Researcher: The target is a bacterial rRNA methyltransferase: MTIMSYYGIGIYSSKTKHNLGTLWRSAFIYGASFIFLINSRYSMQASDTLKSVKHIPLFHYDNFDDFYNNLPYGAQLIGVELSLNAFPIKEFSHPKIAIYLLGSEDNGLSNEIISKCHQTIILPGEKSLNVSVAGSIVMFDRINKFQKEIRNF

The starting minibinder is: GKENYDLNSPKEKAELMSDRQMEAFVVMARYLGFGGDENVEELDEQHDLALKYSLKIAKAKQKGEAPSEETFNKGMAAAARIKEIIAAQ

The predicted pose of the binder on its target:
Amino acid sequence: MTIMSYYGIGIYSSKTKHNLGTLWRSAFIYGASFIFLINSRYSMQASDTLKSVKHIPLFHYDNFDDFYNNLPYGAQLIGVELSLNAFPIKEFSHPKIAIYLLGSEDNGLSNEIISKCHQTIILPGEKSLNVSVAGSIVMFDRINKFQKEIRNF
Amino acid sequence: GKENYDLNSPKEKAELMSDRQMEAFVVMARYLGFGGDENVEELDEQHDLALKYSLKIAKAKQKGEAPSEETFNKGMAAAARIKEIIAAQ
Repeated sequence: MTIMSYYGIGIYSSKTKHNLGTLWRSAFIYGASFIFLINSRYSMQASDTLKSVKHIPLFHYDNFDDFYNNLPYGAQLIGVELSLNAFPIKEFSHPKIAIYLLGSEDNGLSNEIISKCHQTIILPGEKSLNVSVAGSIVMFDRINKFQKEIRNF
Repeated sequence: GKENYDLNSPKEKAELMSDRQMEAFVVMARYLGFGGDENVEELDEQHDLALKYSLKIAKAKQKGEAPSEETFNKGMAAAARIKEIIAAQ
């Protein structure tokens, strides 16, 4: 059996447990295959908090290089950010195998990280957006454009 | 988004819900991103409801079917409630 499309979504340097919990729930509802955290101090608390609800796997990476060197084969890394060089999400075409990387609310994604992304999505507005709701925007956009992979509940 | 929708069209009903949810989520993301901290529990609840019903509407669209009136109304209400909560701040 070959899965022709899937996606993961995760946060670089998450600042709050609330953001992780919200993202995990929406990722499950919207059919992501996994969520991940990079360089975050909340990994164990988030896991304990979410064991009482339905969830998808959570992967933890100590730093970006560890994450980047372990990207699934054939996946495109897509930075989600407010950036002058990003594509507007309205016109964005989601790849079959996508890894969506959300930056922190205060610092976003560094230029070094953005340069390693295959693509970067810009969300509406010039100012920082809440990271977990930004994740919901991206996943909903994928569902609207990608008529496969809608998970039954 | 579009200014007029044919609510007898399953495709256009789904498009309306999609547009209203996107508007609400952008407003919510900005509110929380600028440090908004009032009514967060209700915002989370309405966010989750919007996710649930938008997924059901997307499934109906995929089959070429209209969503049930209950599903459509509940999805629209959740998106509208998010905007109402934030506008009251």

Modeller: All structures and binding effects here are predictions, so experiments might show something different.

Researcher: What does K59E do in the binder?

Modeller: It is expected to enhance affinity, and this mutant becomes the current lead. Position 59, in helix 2, has no stable target contact as either lysine or glutamate. Elsewhere, binder M22 gains target D141, binder F25 trades target V133 for F140, and binder Q21 loses its hydrogen bond to target Y30. These shifts don't clearly explain the gain.

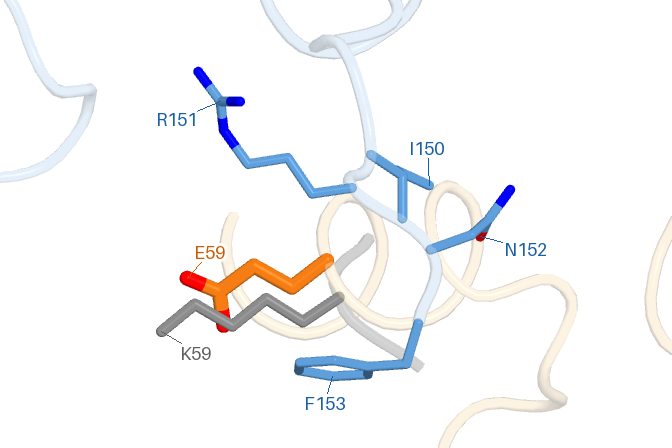
K59E with target I150, R151, N152 and F153, showing the old side chain in gray, the new in orange and target residues in blue. The close-ups each come from a single predicted structure, whose polar contacts are dashed; the text goes by what most predictions agree on, which may be fewer bonds.

Researcher: What about M22Q?

Modeller: That mutant is a far poorer predicted binder. In helix 1, M22 rests against target I137, F140 and D141, whereas glutamine only grazes I137. A polar amide probably suits this largely hydrophobic patch badly. M22 stays.

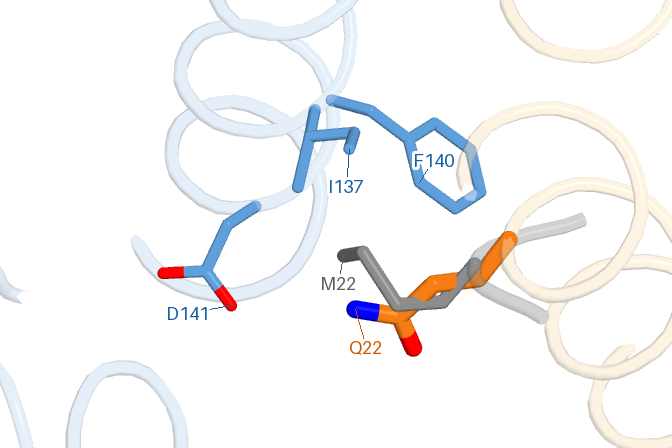
M22Q with target I137, F140 and D141.

Researcher: And F25W+K61Y?

Modeller: The pair is expected to reduce affinity sharply and is dropped. In helix 1, tryptophan keeps phenylalanine's contacts with target S136, I137 and F140 and adds V133, but binder M22 loses target D141. In helix 2, tyrosine gives up lysine's hydrogen bond to the target N144 backbone and finds no lasting partner. Crowding by the larger ring or the lost bond could be responsible.

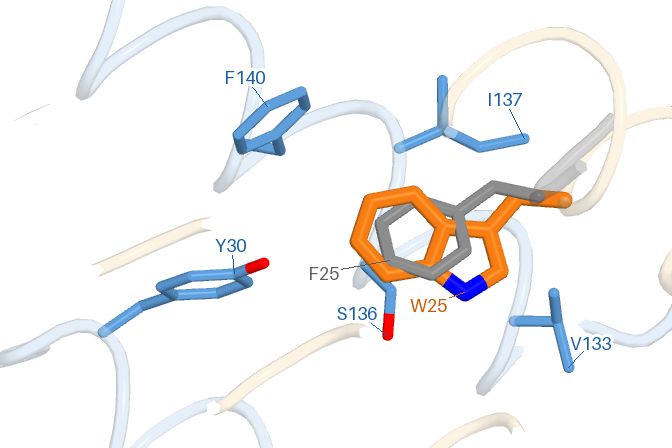
F25W with target Y30, V133, S136, I137 and F140.

Researcher: How does K61L+Q62L fare?

Modeller: It is a much poorer predicted binder, so the current lead stands. Leucine's side chain cannot replace K61's hydrogen bond to target N144, and Q62, which brushes target I143 and F146, also loses its polar group. The mutant cannot be placed reliably on the target, so its contacts offer no explanation.

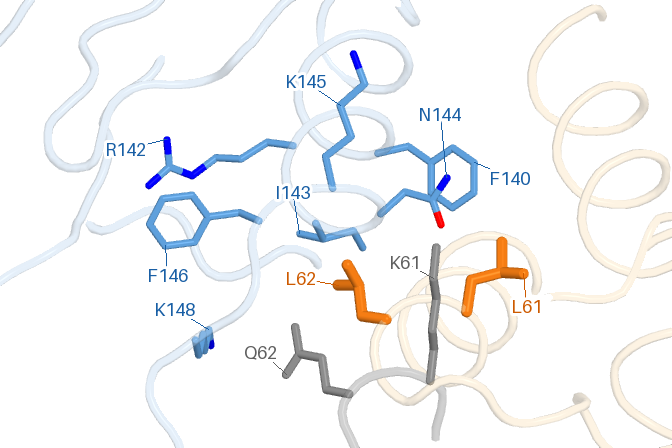
K61L+Q62L laid onto the current lead's pose, with target residues including I143, N144 and F146.

Researcher: What happens with M28I+L32K?

Modeller: Predicted affinity falls steeply, and neither change is kept. Both helix 1 positions retain their partners, target V133 and N130 respectively. However, binder F25 and H47 lose their packing and hydrogen bond, respectively, with target S136, and binder S18 loses target F140, although H47 gains target V133. The branched isoleucine or the new charge may disturb the surrounding fit.

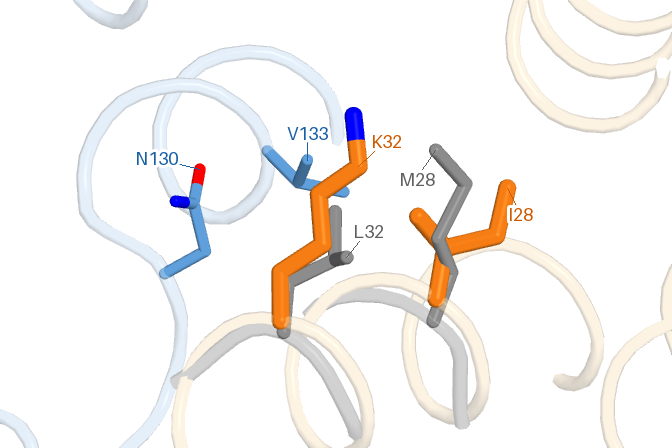
M28I+L32K with target N130 and V133.

Researcher: And A29M+G33Y?

Modeller: This is a far poorer predicted binder and is set aside. In the current lead, these small helix 1 residues sit by the target's S128 to N130 loop, where A29 contacts L129 and nearby V133 and makes a backbone hydrogen bond with N130. The mutant docks differently: M29 meets target Y30, S136, I137 and F140, while Y33 lies against F140 and hydrogen-bonds to D141. Perhaps the original arrangement cannot accommodate their combined bulk.

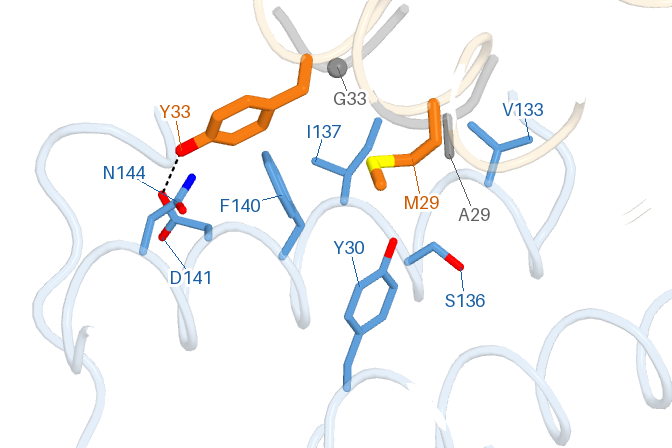
A29M+G33Y with the old binder laid onto the new pose, beside target residues including Y30, I137, F140 and D141.

Researcher: What does F34E+E59K give?

Modeller: It gives a better predicted binder, which becomes the current lead, carrying E34 and restoring the original K59. In helix 1, F34 leans on target S128, while glutamate only skims it, and binder R30 loses its packing against target L129. Position 59 still has no stable partner. A polar residue may suit position 34, but the contacts don't account for the improvement.

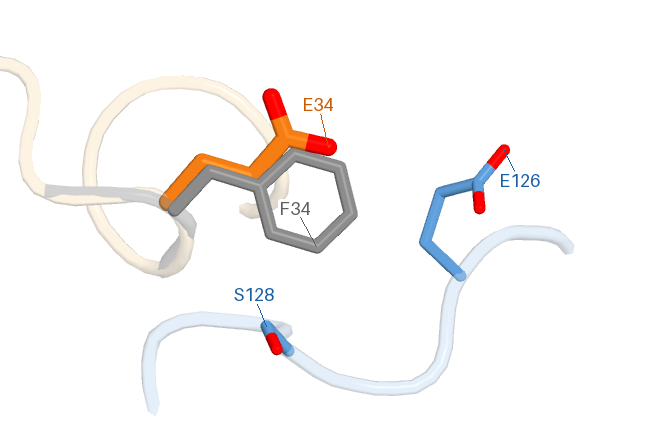
F34E with target E126 and S128.

Researcher: How about Q21D+D44N?

Modeller: Those changes are expected to reduce affinity greatly and are discarded. In this lead, helix 1's Q21 hydrogen-bonds to target Y30 and contacts F140; aspartate keeps only F140. In helix 2, position 44 shifts its faint contact from target H18 to T22 and R25. Binder F25 loses target S136, while binder D48 gains target I29. Placing a charge against F140, or removing one near R25, could be costly.

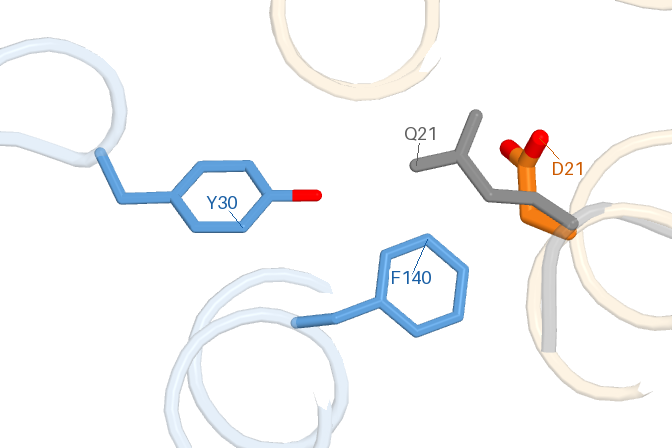
Q21D with target Y30 and F140.

Researcher: And Q21T+A50L?

Modeller: The pair is expected to enhance affinity, and both changes join the current lead. Threonine keeps target F140 without the hydrogen bond to Y30, so that bond appears dispensable. In helix 2, L50 lightly reaches Y30, where alanine had no stable contact. Binder F25 and L55 now also meet Y30, and binder K61 bonds to the target N144 backbone. Better hydrophobic enclosure of Y30 may help, though neither change can be credited alone.

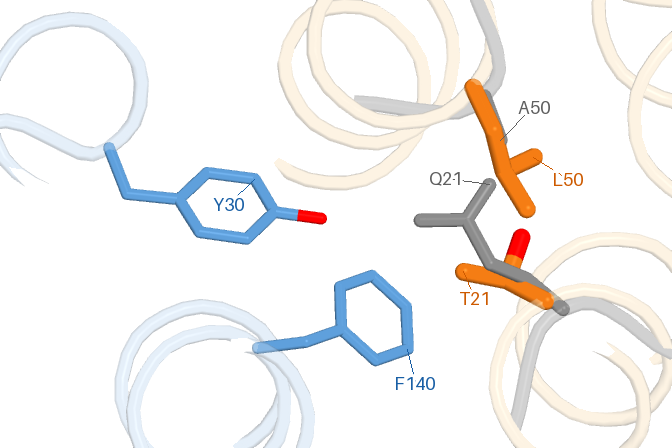
Q21T+A50L with target Y30 and F140.

Researcher: What comes of L32F+V40F?

Modeller: Predicted affinity is about the same, so the current lead stays. F32 contacts target N130 as leucine did, and F40 in helix 2 reaches target H18, where valine had no partner. Losses may offset that gain: binder F25 leaves target V133, and binder K61 and Q62 lose their bonds to the backbones of target N144 and F146.

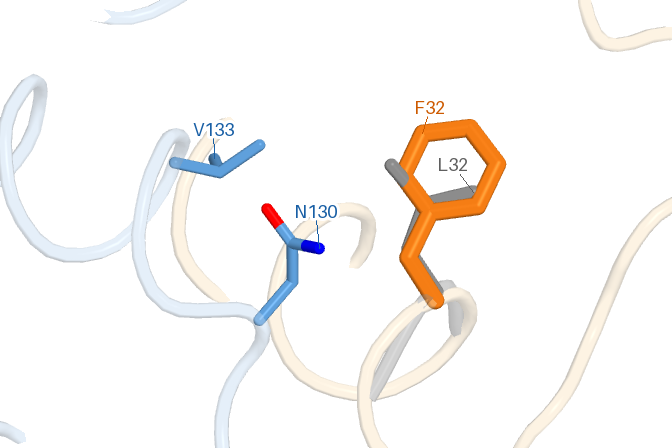
L32F with target N130 and V133.

Researcher: And R30L+K61S?

Modeller: It is a comparable predicted binder and isn't carried forward. In helix 1, leucine settles against target L129, which arginine only brushed. Serine loses lysine's hydrogen bonds to target N144, but the binder backbone at 61 and 62 now bonds to target R151. This end of helix 2 seems able to exchange partners.

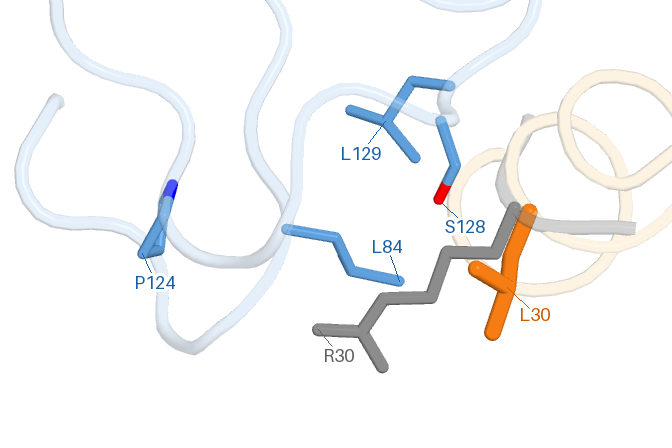
R30L with target L84, P124, S128 and L129.

Researcher: What about M22L+R30K?

Modeller: Little change in affinity is expected, and neither is adopted. Leucine only grazes target I137 and F140 and loses D141, while lysine sits more closely against target L129 than arginine did. Compared with M22Q, this suggests that hydrophobic character at 22 matters more than methionine's exact fit, although K30 might compensate.

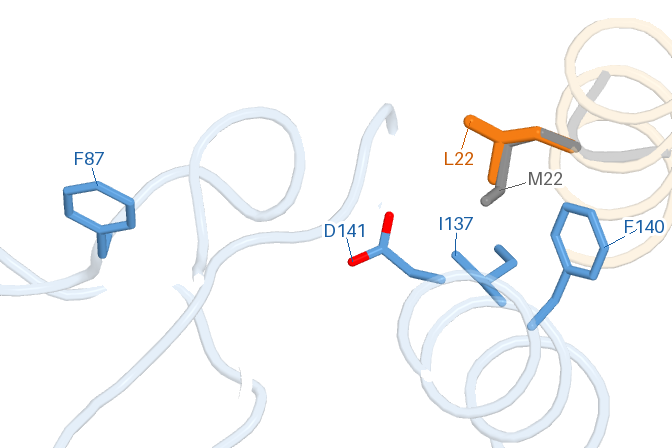
M22L with target F87, I137, F140 and D141.

Researcher: How does G33K do?

Modeller: Predicted affinity holds roughly level, so G33 stays. Lysine lies along target S128, L129 and N130, which glycine hardly reached, and hydrogen-bonds to the target E105 backbone. Meanwhile, binder V26 loses target I137, and binder K61 loses a bond to target N144. A long, flexible side chain apparently fits here without net benefit.

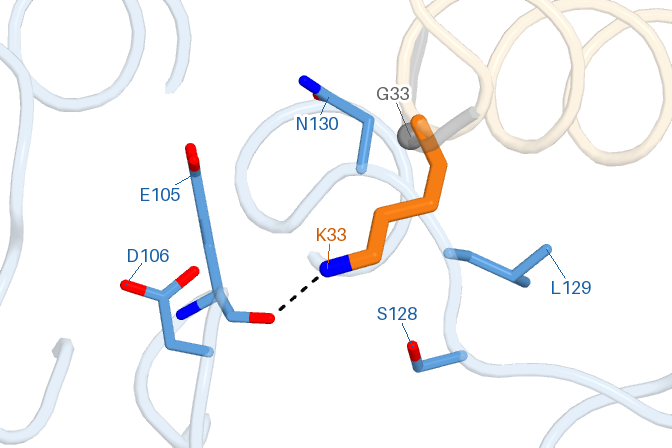
G33K with target E105, S128, L129 and N130.

Researcher: And A29I+E34I?

Modeller: This mutant is a similar predicted binder, leaving the current lead in place. I29 keeps target L129 and V133 and adds A134 and I137, but loses the backbone bond to N130. I34 removes a negative charge close to target E126. Those possible gains may be cancelled as binder M22 loses target F140 and binder F25 loses target Y30 and V133.

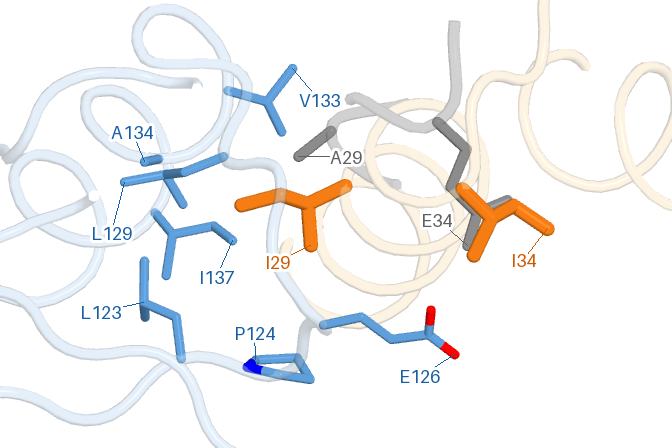
A29I+E34I with target residues including E126, L129, V133, A134 and I137.

Researcher: What does F25A+Q62A do?

Modeller: It is expected to reduce affinity and is not kept. F25 spans target Y30, V133, S136, I137 and F140, whereas alanine reaches only I137. A62 loses glutamine's hydrogen bonds to the target I143 and F146 backbones, instead contacting Q147 and bonding through its backbone to R151. Losing the ring is a plausible cause, though the changes aren't separated.

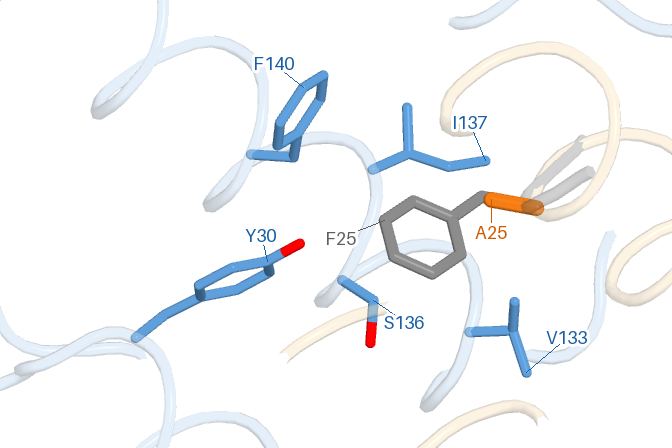
F25A with target Y30, V133, S136, I137 and F140.

Researcher: Which design is best overall?

Modeller: The one carrying Q21T+F34E+A50L is a far better predicted binder than the start, with a confidently modelled interface: GKENYDLNSPKEKAELMSDRTMEAFVVMARYLGEGGDENVEELDEQHDLLLKYSLKIAKAKQKGEAPSEETFNKGMAAAARIKEIIAAQ

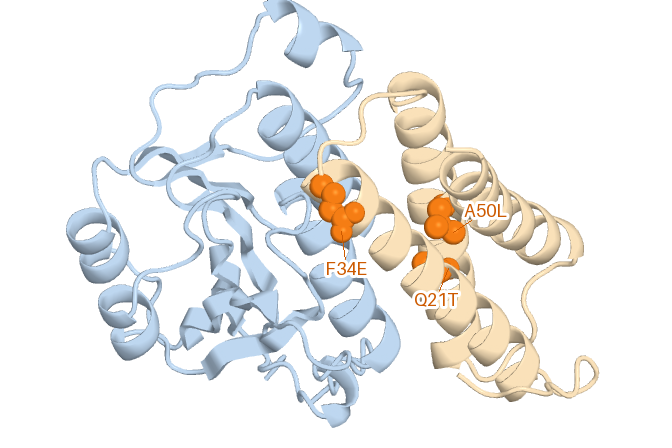
The whole final complex, with the target pale blue, the binder pale orange and the side chains of Q21T+F34E+A50L as orange spheres.

Researcher: What does this target want from a binder?

Modeller: The predictions favor hydrophobic cover over target Y30, V133, I137 and F140. Binder helix 1 supplies it with phenylalanine at 25, methionine or possibly leucine at 22, and uncharged T21, supported by V26 and M28. Binder A29 lies against the target loop, its backbone bonded to N130. From helix 2, L51 and L55 cover target I29 and Y30, with L50 alongside.

Polar contacts surround this core: binder D48 forms a salt bridge with target R25, and binder H47, S54 and S18 hydrogen-bond to target S136, Y30 and N144 respectively, though no mutant tests these positions. Binder K61 and Q62 bond to the target's I143 to F146 stretch but seem more adaptable, as does binder position 30.

The predictions argue against polar glutamine at binder position 22. Less certainly, because the changes come in pairs, they disfavor enlarging or shrinking F25, a negative charge at 21, leucines at 61 and 62, M28I+L32K, and combined bulk at 29 and 33. Extra contacts at the edge bring no predicted gain in mutants that also lose packing in the core.